Engineer: The target is the Reductase C-terminal domain-containing protein from a Gammaproteobacteria bacterium.

Target sequence: MPWFWSDQFDLKLVIVGVSHGYDTVILRGAPASRSFSACYLRGGELIAIDTVNAPKDQMAARKLIAAHVRPSPDKLADPAIPLKDTF

Starting minibinder: QSIEEIAEYIAEKMKNESDDPLVLAKAFRYLVEEGKSKDRVRKIIDLLQARGFFDGFRFHFSQ

Structure prediction before any mutation:
Amino acid sequence: MPWFWSDQFDLKLVIVGVSHGYDTVILRGAPASRSFSACYLRGGELIAIDTVNAPKDQMAARKLIAAHVRPSPDKLADPAIPLKDTF
Amino acid sequence: QSIEEIAEYIAEKMKNESDDPLVLAKAFRYLVEEGKSKDRVRKIIDLLQARGFFDGFRFHFSQ
């Protein structure tokens, strides 16, 4: 599974999965806080995640995308709910 | 798309918002997906860094 990451200053960005064909993006956290994830959905399936200073989401991302999980959008939008508990 | 076209698109998206973390995440996603290979992504990063983007960033790839 493709992923890329960069670190500099206070930003650790990890890109997991391929977003081709996404129809929805759901944010976990606020970008202004400099800690958030952008979750890409296609037909309800989680297909890609960008994590910024979000180590719990980063560590969970590869497994969940590979498992083709279908998270609830409302739970996904709540950063207090771990990714594993959103589907 | 050529590396020059991809670099120009990213430069346009970032020209006034280079410090916005959401803009950065979108730019890196586009770079990775449209760059398609490690070599092309590195060349695109080099072009952008020459224009003052991504100053001080380090990049790592897995394929």

Analyst: All structures and binding outcomes here are computed predictions, not laboratory measurements.

Engineer: The first trial is Arg29His + Ser62Phe. Binder Arg29 salt-bridges target Asp50, touches Ile15 and hydrogen-bonds to the backbone of Val16, Gly17 and Ile49. Binder Ser62 pairs backbones with target Trp3. What happens?

Analyst: The variant is predicted to bind far worse, with no reliable placement on the target. Histidine probably cannot reach arginine's partners, though either swap could be responsible.

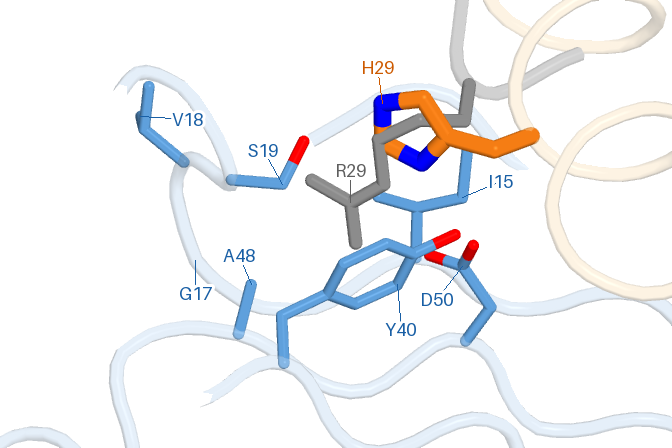
Arg29His near target Ile15, Gly17 and Asp50, with the old side chain gray, the new one orange and target residues blue. Throughout, dashed lines are the polar contacts of just the one model drawn; the text follows the consensus of the predictions, so the two can differ.

Engineer: What about Ala25Val + Glu33Phe? Ala25 grazes target Leu13, Ile15, Phe36, Asp50 and Val52, while Glu33 hydrogen-bonds to target Ser19's side chain and backbone.

Analyst: Predicted binding is much worse, and the pose is uncertain. Phenylalanine cannot accept those hydrogen bonds, which may be the cause.

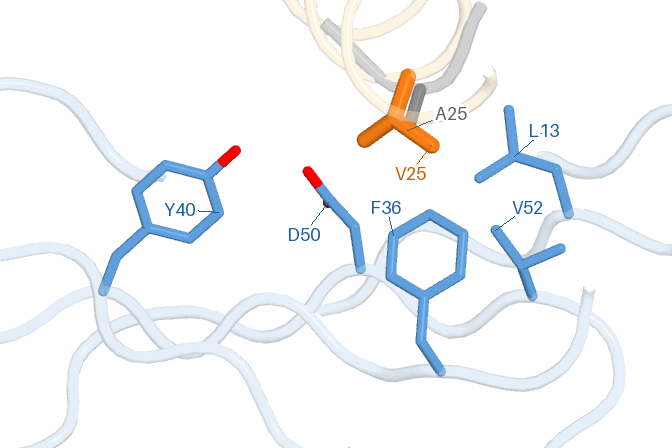
Ala25Val among target Leu13, Phe36, Asp50 and Val52.

Engineer: And Val32Met, where the valine rests against target Phe4?

Analyst: It is predicted to bind about the same, so the baseline stays. Methionine only brushes target Trp3, suggesting some tolerance at this position.

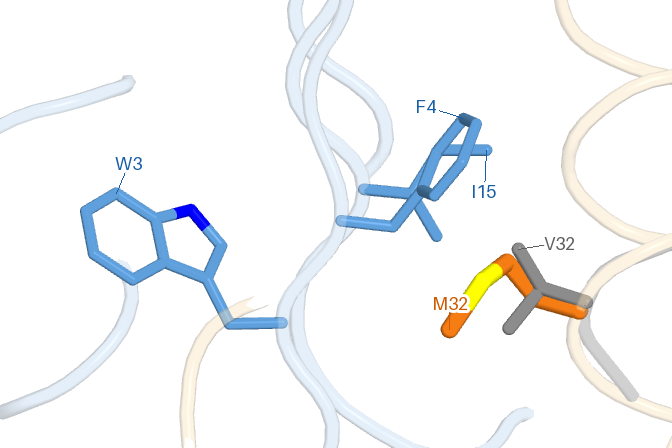
Val32Met beside target Trp3, Phe4 and Ile15.

Engineer: How does Glu33Leu + His60Phe fare? Glu33 bonds to target Ser19, and His60 lies against target Trp5, their backbones paired.

Analyst: This pair is predicted to bind worse, and no dependable pose emerges. Phenylalanine can in principle keep a backbone pairing, so leucine's lack of a polar group is the likelier problem.

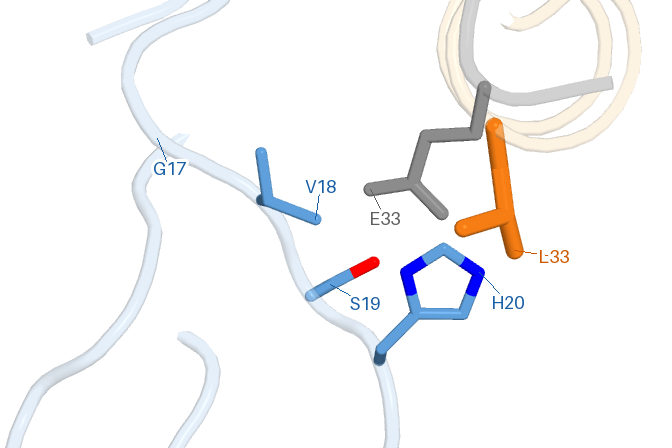
Glu33Leu near target Ser19 and His20.

Engineer: What does Glu33Lys alone do to that contact with target Ser19?

Analyst: The design is predicted to bind far worse and has no clear docking position. Lysine donates hydrogen bonds where glutamate accepts them, so this site probably needs an acceptor.

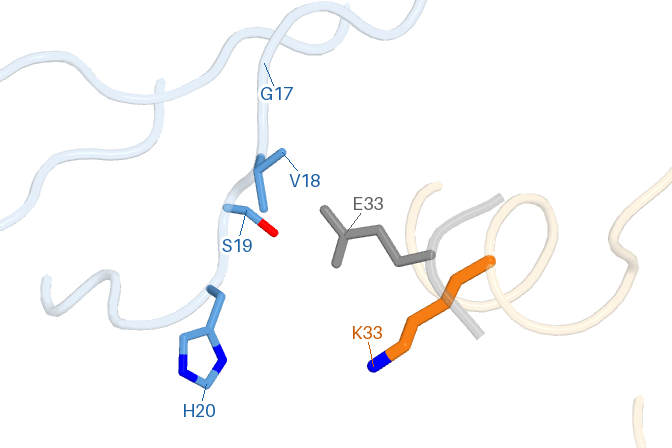
Glu33Lys near target Val18, Ser19 and His20.

Engineer: And Arg29Ile, replacing the arginine that links target Asp50 and the nearby backbone?

Analyst: Modelled binding is far worse, with no trustworthy pose. This swap isolates Arg29, and a short hydrocarbon presumably replaces neither its charge nor its hydrogen bonds.

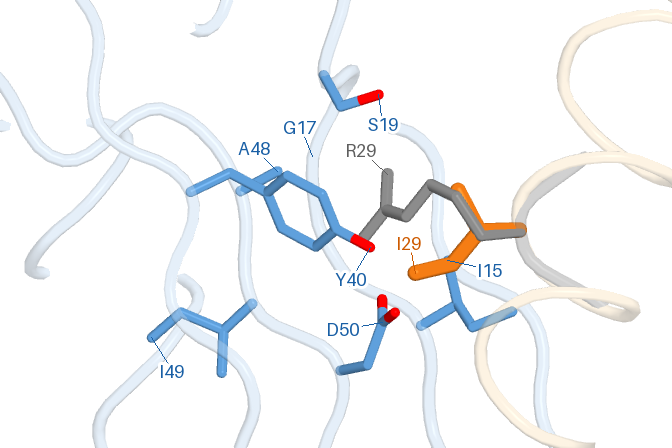
Arg29Ile laid onto the baseline's pose, near target Gly17, Ile49 and Asp50.

Engineer: What about Asp19Asn, in a binder loop that skims target Arg34?

Analyst: Predicted binding is essentially unchanged, and the swap is not kept. Asparagine skims the same arginine, while binder Phe61 gains contact with target Trp3. The charge seems to matter little in this baseline.

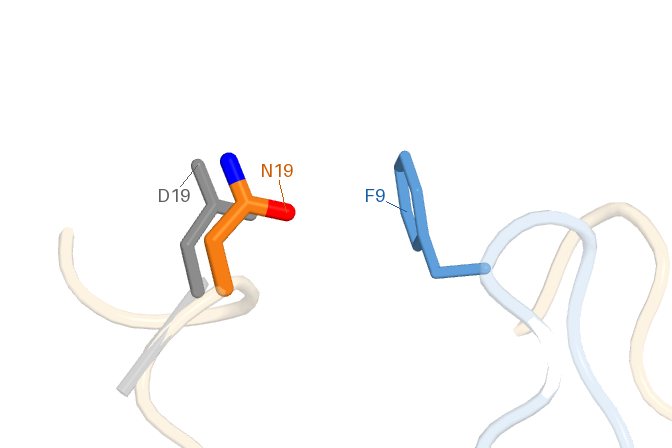
Asp19Asn beside target Phe9.

Engineer: Next is Pro21Arg + Arg29Ser. Pro21, in the binder's second helix, sits against target Leu11, Arg34 and Phe36, and Arg29 holds target Asp50.

Analyst: That variant is predicted to bind much worse and cannot be placed reliably. Losing Arg29 could be enough, so the proline's importance remains unclear.

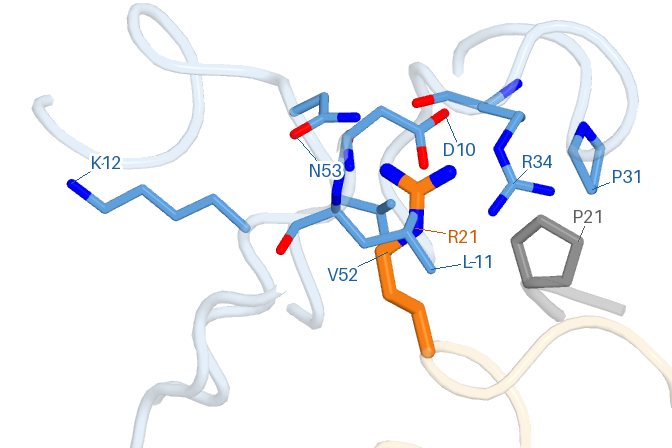
Pro21Arg laid onto the baseline's pose, near target Leu11, Pro31 and Arg34.

Engineer: And Arg29Ser + Asp55Leu? Arg29 has its network around target Asp50, while loop residue Asp55 hardly reaches target Gln8.

Analyst: Binding is again predicted to be far worse, with the pose unresolved. Both trials containing Arg29Ser end alike, which points toward serine being too short and lacking the charge.

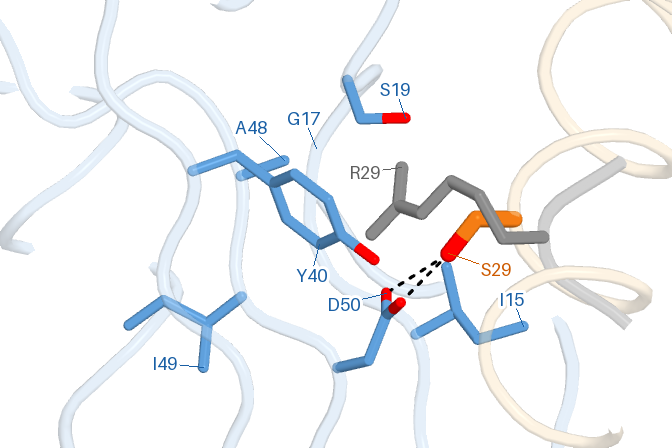
Arg29Ser near target Gly17, Ile49 and Asp50.

Engineer: How about Glu33Lys + Ser62Lys, at the residues bonding to target Ser19 and Trp3, respectively?

Analyst: It is predicted to bind far worse, without a convincing arrangement on the target. Glu33Lys does that alone, so this says little about binder position 62.

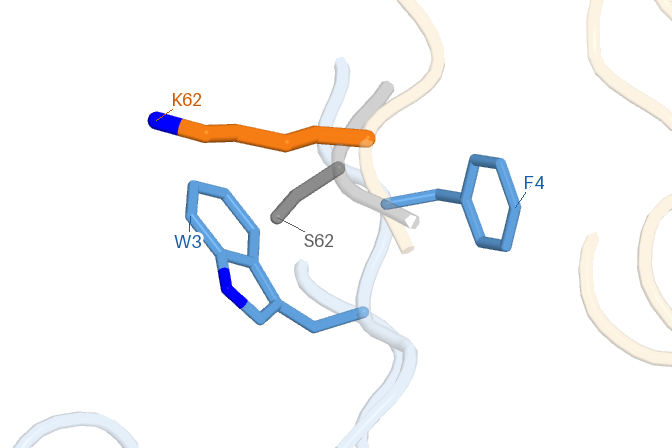
Ser62Lys laid onto the baseline's pose, beside target Trp3 and Phe4.

Engineer: What about Arg29Tyr + Phe57Gln? Arg29 bridges to target Asp50, and Phe57, in a binder loop, leans on target Gln8 and Phe9.

Analyst: The prediction is much worse binding and an uncertain pose. Tyrosine's neutral hydroxyl is probably a poor substitute for arginine's charged, multi-donor tip. Removing the ring at 57 may also contribute.

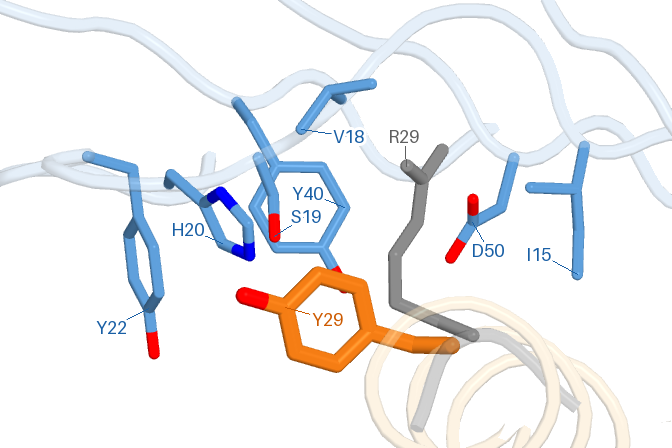
Arg29Tyr laid onto the baseline's pose, near target Ile15, Tyr40 and Asp50.

Engineer: And Ala25Val by itself, where alanine sits just at the edge of target Leu13, Phe36 and their neighbors?

Analyst: It is predicted to bind about as well as the baseline, which stays. Valine presses against target Leu13, Phe36 and Asp50, but binder Arg29 loses its bond to target Ile49's backbone, perhaps cancelling the gain. This makes Glu33Phe the likely culprit in the earlier pair.

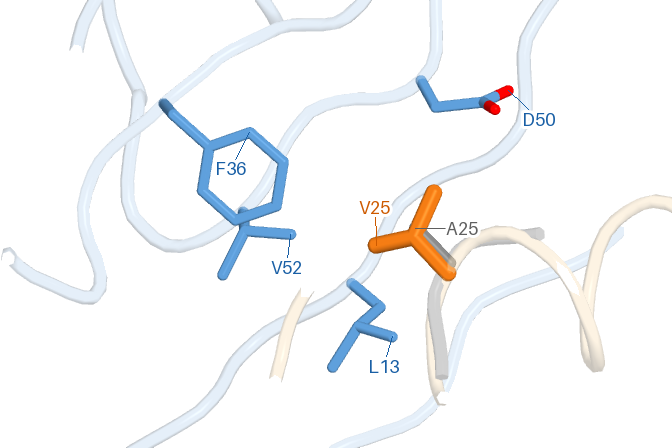
Ala25Val among target Leu13, Phe36, Asp50 and Val52.

Engineer: What does Phe28Trp do? The phenylalanine, in the second helix, rests on target Leu13.

Analyst: Predicted binding holds level, so Phe28 remains. Tryptophan touches target Leu13 and Ile15, so the larger ring apparently fits without adding much.

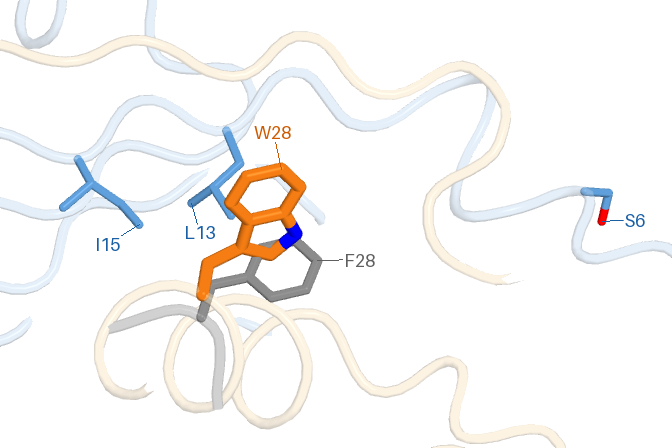
Phe28Trp near target Ser6, Leu13 and Ile15.

Engineer: How about Leu24Tyr + Glu33Asp, both in that helix? Leu24 grazes target Leu11 and Leu13, and Glu33 bonds to target Ser19.

Analyst: This design is predicted to bind far better and becomes the baseline. Tyr24 lies against target Gln8 and Leu11. Asp33 keeps the bonds to target Ser19 and now touches His20, also bonding to it through its own backbone. Binder Phe28 gains target Ser6 and Gln8, and binder Leu31 meets target Phe4.

Tyrosine may fill space that leucine leaves open, while the shorter acid may let the helix sit closer and still accept hydrogen bonds. Neither swap appears alone, so the credit cannot be divided.

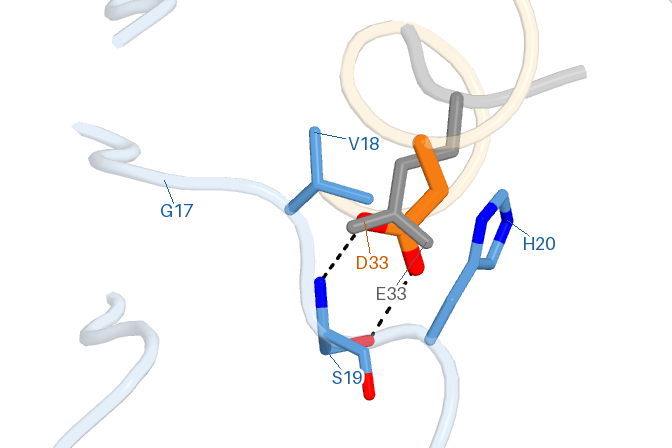
Glu33Asp near target Gly17, Ser19 and His20.

Engineer: From that baseline, what about Phe28Val + Glu34Ile? Phe28 now touches target Phe4, Ser6, Gln8, Leu13 and Ile15, and Glu34 hydrogen-bonds to target His20.

Analyst: The pair is predicted to bind far worse and is dropped. Val28 keeps target Phe4, Leu13 and Ile15 but loses Ser6 and Gln8, and Ile34 makes no lasting contact. Binder Leu31 and Val32 lose target Phe4 and Pro2, respectively, and binder Arg58 loses its backbone bond to target Ser6.

New contacts from binder Tyr24 to target Ser6 and Leu13, and from binder Arg29 to target Ile15, do not compensate. The smaller side chain at 28, the missing bond at 34, or both may loosen the fit.

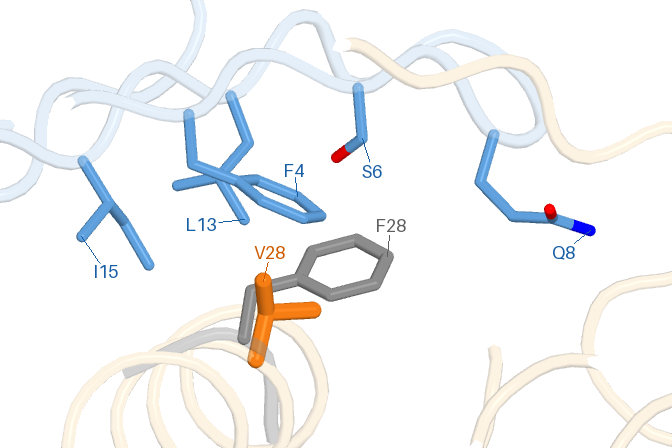
Phe28Val among target Phe4, Ser6, Gln8, Leu13 and Ile15.

Engineer: And Phe57Tyr? In this baseline, the phenylalanine contacts target Ser6 and Gln8.

Analyst: It is predicted to bind better and is carried forward. Tyr57 lies along target Asp7, Gln8 and Phe9, while binder Phe59 picks up target Ser6. A ring with a polar tip may suit this partly polar stretch, although no hydrogen bond from the hydroxyl appears.

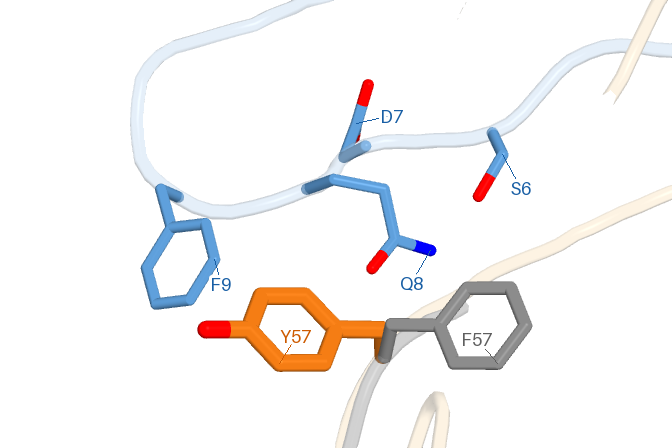
Phe57Tyr beside target Ser6, Asp7, Gln8 and Phe9.

Engineer: Which design is best overall?

Analyst: The one carrying Leu24Tyr + Glu33Asp + Phe57Tyr. It is predicted to bind far better than the start, with a confidently modelled interface.

Final sequence: QSIEEIAEYIAEKMKNESDDPLVYAKAFRYLVDEGKSKDRVRKIIDLLQARGFFDGYRFHFSQ

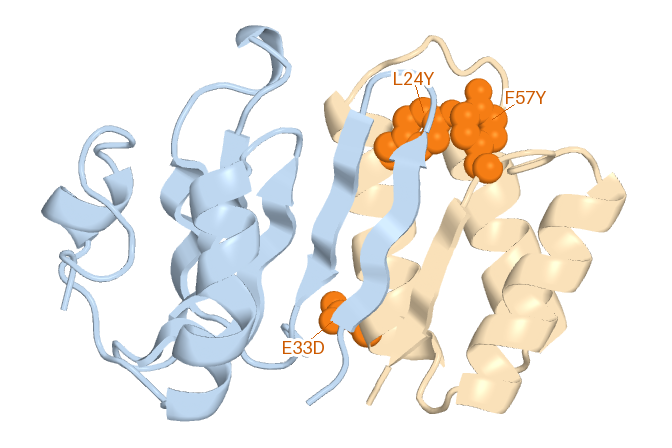
The final complex, with the target pale blue, the binder pale orange and side chains that differ from the start as orange spheres.

Engineer: What does this target want from a binder?

Analyst: The predictions favor two polar anchors on the binder's second helix. One is arginine at 29, reaching target Asp50 and the backbone of Val16, Gly17 and Ile49. The other is an acid at 33 for target Ser19, with aspartate doing best when paired with tyrosine at 24.

Aromatic rings supply much of the packing. Binder Tyr24 and Phe28 cover the target surface around Phe4, Gln8, Leu11 and Leu13, and tyrosine is favored over phenylalanine at 57. Binder Arg58, His60 and Ser62 pair backbones with target Asp7, Trp5 and Trp3, though no trial isolates their side chains.

Extra bulk at binder positions 25, 28 or 32 brings no predicted gain in the swaps tried. The predictions argue against replacing Arg29, putting a hydrophobic or positive side chain at 33, or shrinking Phe28 while removing the acid at 34.